The target is an endonuclease from the TACK group, with the sequence: MHGDTDARRDGVRAHHRIAERYPTIRWAFKWRDFMISGVPDGITDNFVYEFKTTKNRFLLNYMKPVAFTQADLYAHFFRRPMKRVQIYLRETGEILTWMEYADEENARSTLEKFREHKYIK

The starting antibody Fv, numbered sequentially along each chain, is: VH: EVQLLESGGGLVQPGGSLRLSCAASGFIINDEHMSWVRQAPGKGLEWVSTIERFKGRTYDAESVKGRFTISRDNSKNTLYLQMNSLRAEDTAVYYCAKNSFVESGGTLQMLFDPWGQGTLVTVSS VL: QSALTQPRSVSGSPGQSVTISCTGTRSDVGLLAGVSWYQQHPGKAPKVIIYDVSKRPSGVPDRFSGSKSGNTASLTISGLQAEDEADYYCSASERLRGLFGGGTKVTVL

A model of the two together, with the target as the first chain:
Amino acid sequence: MHGDTDARRDGVRAHHRIAERYPTIRWAFKWRDFMISGVPDGITDNFVYEFKTTKNRFLLNYMKPVAFTQADLYAHFFRRPMKRVQIYLRETGEILTWMEYADEENARSTLEKFREHKYIK
Amino acid sequence: EVQLLESGGGLVQPGGSLRLSCAASGFIINDEHMSWVRQAPGKGLEWVSTIERFKGRTYDAESVKGRFTISRDNSKNTLYLQMNSLRAEDTAVYYCAKNSFVESGGTLQMLFDPWGQGTLVTVSS
Amino acid sequence: QSALTQPRSVSGSPGQSVTISCTGTRSDVGLLAGVSWYQQHPGKAPKVIIYDVSKRPSGVPDRFSGSKSGNTASLTISGLQAEDEADYYCSASERLRGLFGGGTKVTVL
């Protein structure tokens, strides 16, 4: 019953049960030669919200920078000054929460790295 | 549990240098904003310096700018304060603290929690 | 000198209430929107007792309360007890730059 898709199903159930509820919208942004689209987990007047789940503390160390960067990108495109990031640890039930100013430099440097990988010859 | 332990305080002459350490346990120091706050004998709390999580950008109080440098060593999970050109008015108990932000009315405010127990620096001839 | 002004001291008898003010004096009025308060017993590190004007961390008794009116934040200690004798500091920040008030000594008579 609990095969390779159990972590994905567990993450979706945790999102529905535990994540904070905010309005959101799908939007597409043109950036240079790319179309970038996404649906943040929430958007308020002041911040974007990103909710992630992970199994344990080892994986948490890899999830933190991913979650922060994704929130920084959303804040950049949706023009929000702040981000709220939560990560739920399924193994322990802990909810780690950060409320931060959005990092515009991280968003820009991430987009430049994406462009470099697409055009490196 | 989250704990912070300062060390490296002592007696130093004016113009001298000293490096303080703050050993962190219970969290990864690179993942959090960290500050030094000092308190001169019989006086109030004075914010000294903050280092930003991840990128490590630093912010210093004007009273110490150019003389003190906050830094960290992620492999040792330790925060540092390098103090140069010390003056008598730098005599204080130095605390390290972990910072988080609390959202209020569209702004963020730093919270200092937890604090270490402090280390005494005395600058005297 | 601090941009957050607190009285030097306040005192009260056991069971009474005391109130400590924290006043912004310049363009930092907006900083008091999310003021925090710290308690420090002699020889000990400070401990947060109020954040976001009026919220208490877990473990802080409900006799500690905070409020704000205009550019002045207030900490009230009701039902004053001997262990409340300590120094109290208000705090605000601008991004990653911290600011503390000058501190208020509470004396229990």

All structures and binding outcomes here come from computation rather than experiment.

The first trial pairs VH Phe54Leu with VL Arg95Asn, and the variant is expected to be a much weaker binder. In the starting design, Phe54 rests against target Phe68 and Arg95 against target Tyr101. Smaller side chains may cover these rings poorly, but the variant cannot be placed reliably on the target, so its contacts are unknown.

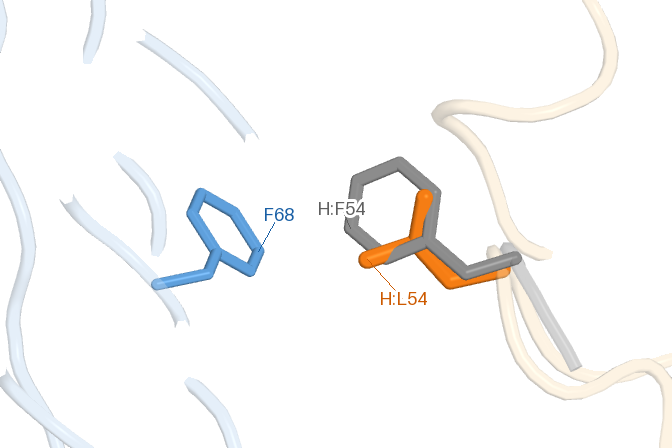
VH Phe54Leu, overlaid on the earlier pose near target Phe68, with the old side chain gray, the new one orange and the target blue. Each close-up shows one of several predicted models, with close polar atoms joined by dashes; some don't hold up in repeat predictions, and the text doesn't count them.

Combining VH Arg53Tyr with VH Leu108Glu is predicted to destabilize the complex severely. Arg53 touches target Phe68 and forms a salt bridge with target Glu100, while Leu108 lies across target Met82, Met99, Glu100 and Tyr101. No dependable structure emerges, but removing a positive charge and adding a negative one near Glu100, on a partly hydrophobic patch, is plausibly costly.

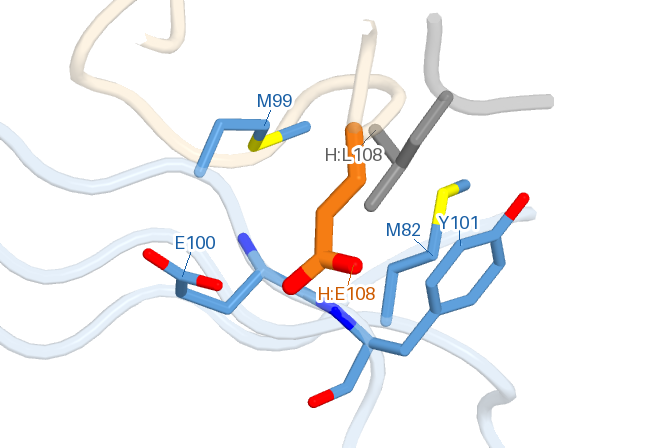
VH Leu108Glu, overlaid on the earlier pose, with target Met82, Met99, Glu100 and Tyr101.

With VH Ile28Ala and VH Phe101Ser, computed binding goes down sharply. Ile28 only grazes target Asn61 and Lys64, whereas Phe101 sits against target Glu100 and Tyr101. The lost ring is the likelier cause, although the replacements are not separated and the new binding geometry is uncertain.

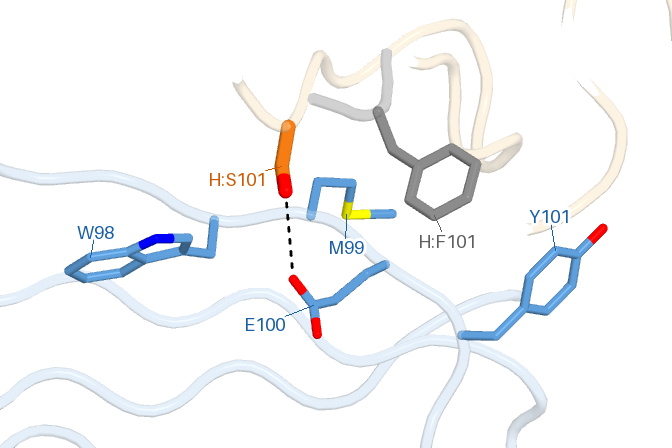
VH Phe101Ser beside target Trp98, Met99, Glu100 and Tyr101.

VH Asp31Asn, made alone, is predicted to be beneficial, and this variant displaces the starting design as the current lead. The aspartate forms a salt bridge with target Lys64. Asparagine stays against that lysine, makes a backbone hydrogen bond with it and also hydrogen-bonds to target Asn61. VH Glu32 takes over the salt bridge, and VH Ile28 and Phe54 settle against target Asn61 and Pro65, respectively, although VH Arg53 and Phe101 lose packing against target Glu100. An amide can both donate and accept hydrogen bonds, which seems useful where a neighbor can supply the charge.

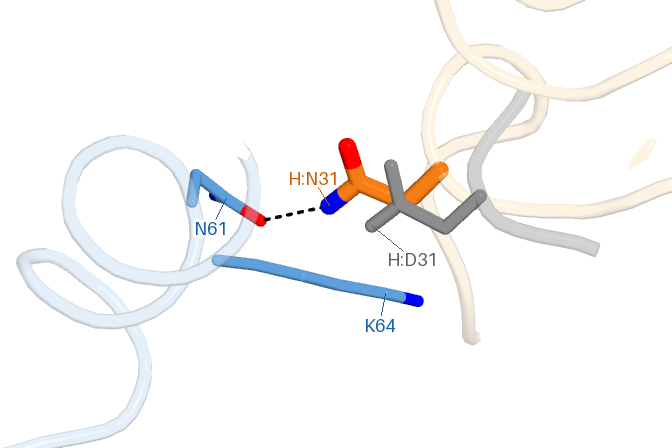
VH Asp31Asn with target Asn61 and Lys64.

Adding VH Gly106Asn and VL Leu96Tyr is predicted to stabilize the complex, and both are carried forward. The glycine merely brushes target Asn46 and Met82, whereas asparagine reaches Asn46 with a hydrogen bond. The leucine has no lasting partner, whereas tyrosine lies against target Tyr101. Either new contact could account for the gain.

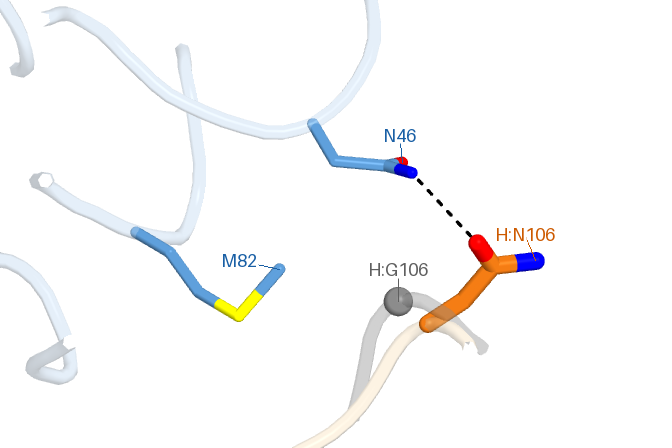
VH Gly106Asn with target Asn46 and Met82.

The next trial, VH Arg53Lys with VL Arg95Tyr, is predicted to be strongly deleterious. Lysine keeps the contact with target Phe68 and the salt bridge to target Glu100, and tyrosine still meets target Tyr101, so the local contacts do not explain the drop. Elsewhere, VH Asn31 loses its hydrogen bond to the backbone of target Asn61, and VH Arg57 its salt bridge to target Asp103.

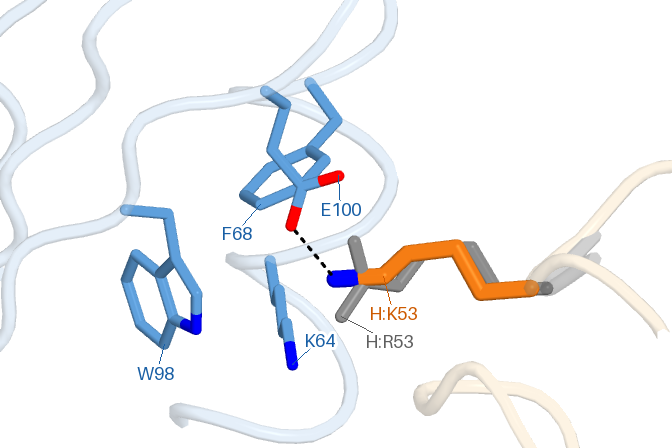
VH Arg53Lys among target Lys64, Phe68, Trp98 and Glu100.

VH Lys55Arg with VH Glu103Asp is predicted to be neutral, so the current lead stands. Lys55 touches target Asn106 and hydrogen-bonds to target Ser109, but sits near the like charge of target Lys113. Arginine instead lies along target Glu105 and Asn106, perhaps trading a lost bond for less repulsion. Either acid at VH position 103 touches target Met99.

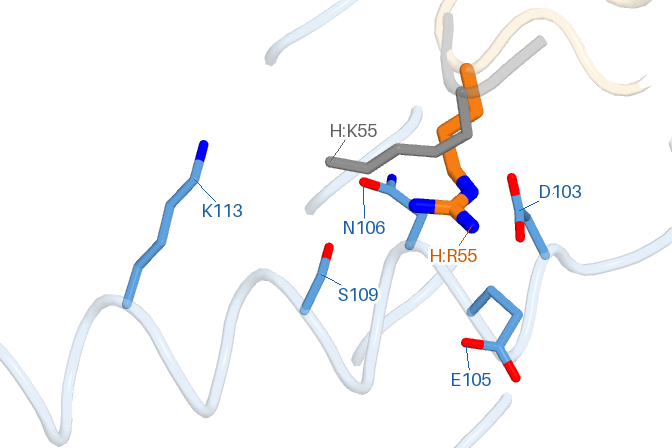
VH Lys55Arg with target Asp103, Glu105, Asn106, Ser109 and Lys113.

A variant carrying VH Phe101Tyr and VL Arg95Tyr is expected to be a far weaker binder. Both original side chains press against target Tyr101, and the variant yields no trustworthy pose. An added hydroxyl and a rigid ring in place of flexible arginine might crowd this site, but neither can be blamed alone.

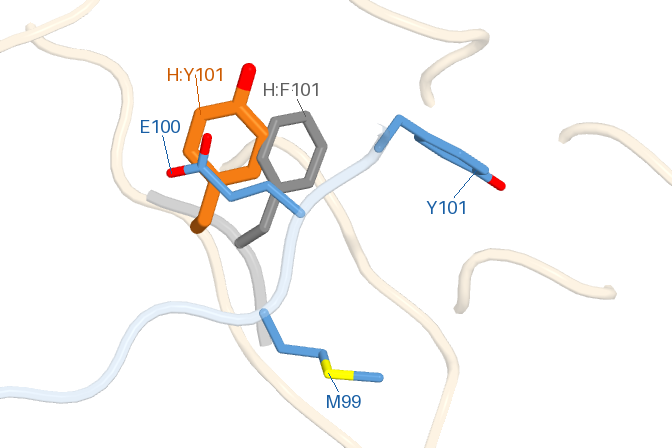
VH Phe101Tyr beside target Met99, Glu100 and Tyr101.

Computed binding holds about level with VH Thr58Ser and VH Leu108Pro, and neither is kept. Position 58 makes no persistent contact in either form. Proline gives up leucine's contacts with target Met99 and Glu100 but retains those with target Met82 and Tyr101, including a backbone hydrogen bond to the latter. These retained interactions may be the ones that matter most here.

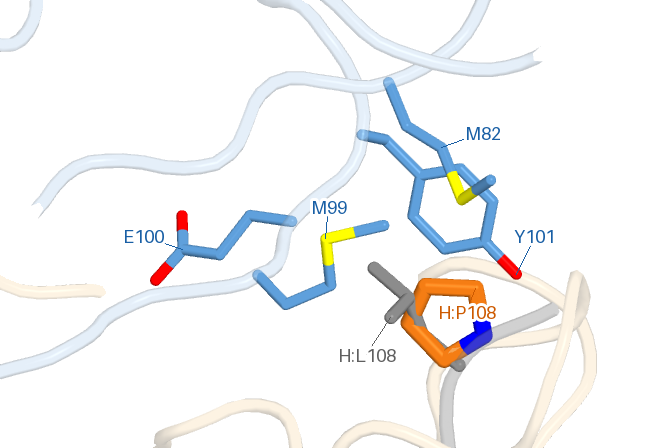
VH Leu108Pro with target Met82, Met99, Glu100 and Tyr101.

With VH Glu52Leu and VH Lys55Thr, computed binding goes up, and both join the current lead. Glu52 lies near target Asp103 and Lys55 near target Lys113, each facing a like charge. Leucine makes no steady contact, while threonine fits against target Glu105 and Asn106. Relief of repulsion is a reasonable explanation, apparently outweighing the lost hydrogen bond to target Ser109 and the lost salt bridge between VH Arg57 and target Asp103. Each replacement's share is unknown.

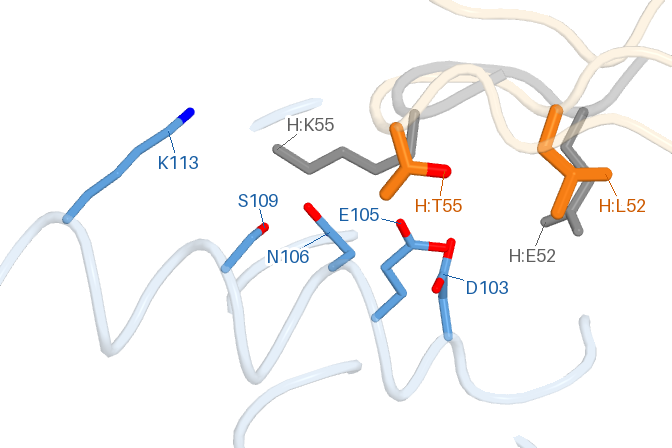
VH Lys55Thr and Glu52Leu with target Asp103, Glu105, Asn106, Ser109 and Lys113.

The pair VH Ile28Thr and VH Thr55Ser is predicted to be neutral and is left behind. At position 28, threonine loosens the contact that isoleucine makes with target Asn61. Ser55 stays against target Glu105 and Asn106 and adds a hydrogen bond to target Asp103, so loss and gain may cancel.

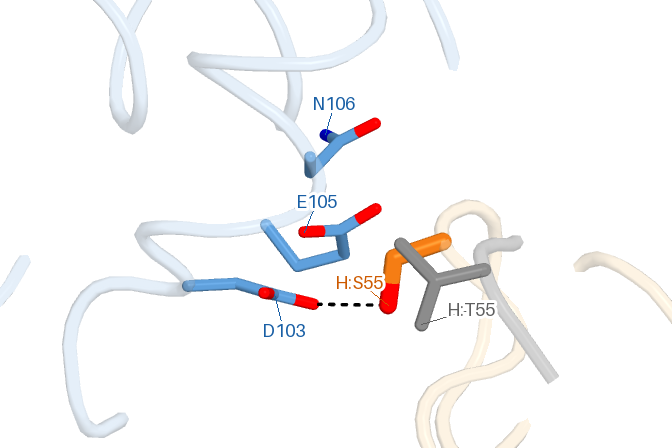
VH Thr55Ser with target Asp103, Glu105 and Asn106.

VH Phe54Tyr with VH Asn106Val leaves predicted stability essentially unchanged, and the current lead stays. Tyrosine preserves the ring's contacts with target Pro65 and Phe68, though not with target Asn106. VH Asn106 by now only skims target Asn46 and Met82, and valine skims just Met82, so there is probably little to lose at that position.

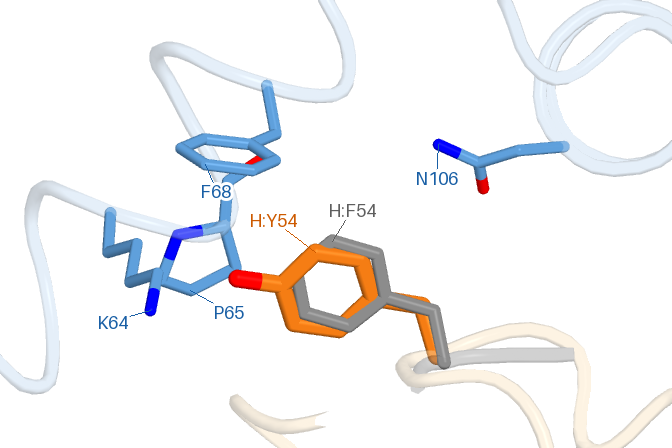
VH Phe54Tyr with target Lys64, Pro65, Phe68 and Asn106.

Together, VH Glu32His and VL Arg95Gly are predicted to destabilize the complex greatly. Histidine, mostly uncharged, is unlikely to replace the salt bridge from Glu32 to target Lys64, and glycine has no side chain to lay against target Tyr101. Both explanations are inferences, since the variant's placement is unresolved.

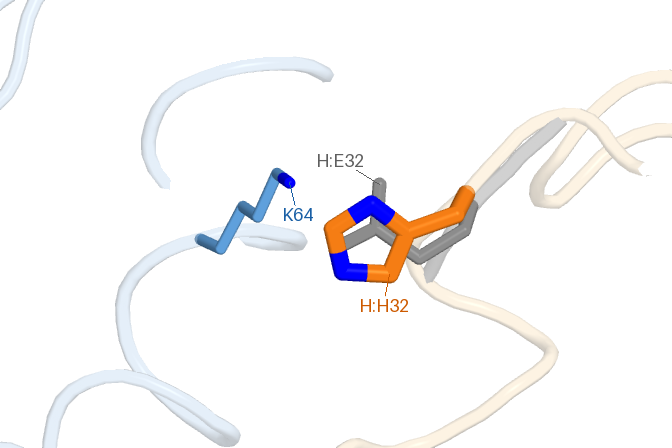
VH Glu32His, overlaid on the earlier pose near target Lys64.

VH Gly105Arg makes no appreciable difference to computed binding and is not adopted. Neither residue holds a contact with the target, which presumably explains why so much added bulk and a new charge are tolerated.

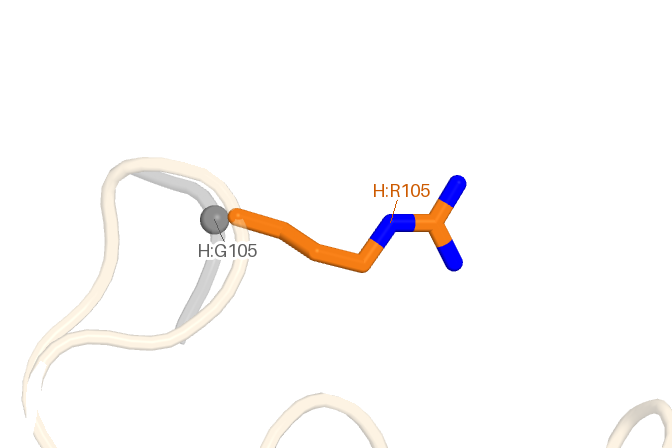
VH Gly105Arg, with no target residue close enough to be drawn.

VH Phe54His on its own is predicted to be highly deleterious. Histidine still meets target Pro65 and Phe68 but loses target Asn106. Tyrosine loses that contact too without evident penalty, so the likelier cause is histidine's smaller, more polar ring. Nearby, VH Asn31 also loses its contact with target Pro65 and its hydrogen bond to the backbone of target Asn61.

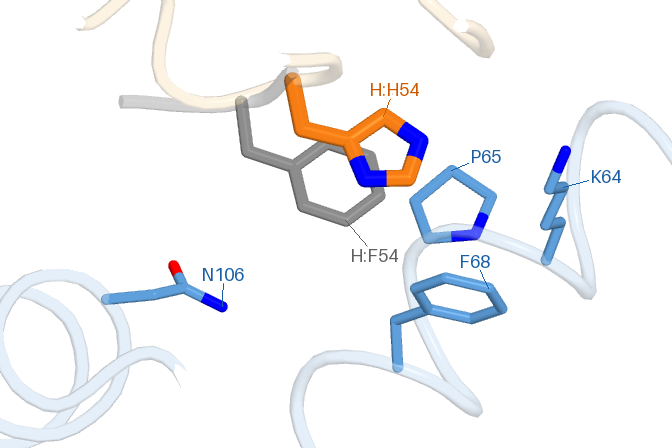
VH Phe54His with target Lys64, Pro65, Phe68 and Asn106.

The best design overall carries VH Asp31Asn, Glu52Leu, Lys55Thr and Gly106Asn together with VL Leu96Tyr. It has a confidently modelled interface and is expected to be a much stronger binder than the starting design. Its sequence is: VH: EVQLLESGGGLVQPGGSLRLSCAASGFIINNEHMSWVRQAPGKGLEWVSTILRFTGRTYDAESVKGRFTISRDNSKNTLYLQMNSLRAEDTAVYYCAKNSFVESGNTLQMLFDPWGQGTLVTVSS VL: QSALTQPRSVSGSPGQSVTISCTGTRSDVGLLAGVSWYQQHPGKAPKVIIYDVSKRPSGVPDRFSGSKSGNTASLTISGLQAEDEADYYCSASERYRGLFGGGTKVTVL

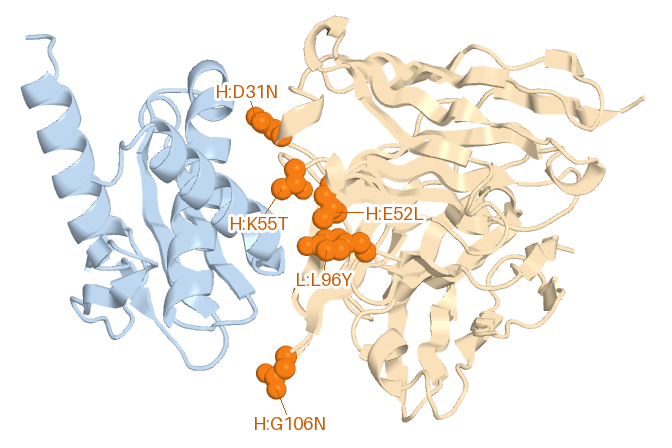
The whole final complex, with the target pale blue, the binder pale orange and the side chains that differ from the start as orange spheres.

The predictions favor a binder that covers two aromatic sites on this target. At target Phe68 and neighboring Pro65, they call for a six-membered aromatic ring at VH position 54, either phenylalanine or tyrosine. Around target Tyr101, they favor VH Phe101, VL Arg95, VL Tyr96 and a nonpolar residue at VH position 108 that keeps the backbone hydrogen bond.

Polar contacts frame these sites. The preferred arrangement has an amide at VH position 31 for target Asn61, an acid at VH position 32 for target Lys64, VH His33 and Arg53 for target Glu100, and VH Arg57 for target Glu105, though His33 and Arg57 are never varied. Uncharged residues at VH positions 52 and 55 are favored as a pair, while VH positions 58 and 105 appear permissive.

The clearest replacement to avoid is histidine at VH position 54. Replacing VL Arg95 or VH Glu32, Arg53 or Phe101, or placing an acid at VH position 108, also accompanies large predicted losses, though always alongside a second replacement. At these positions, even a substitution that looks conservative deserves caution.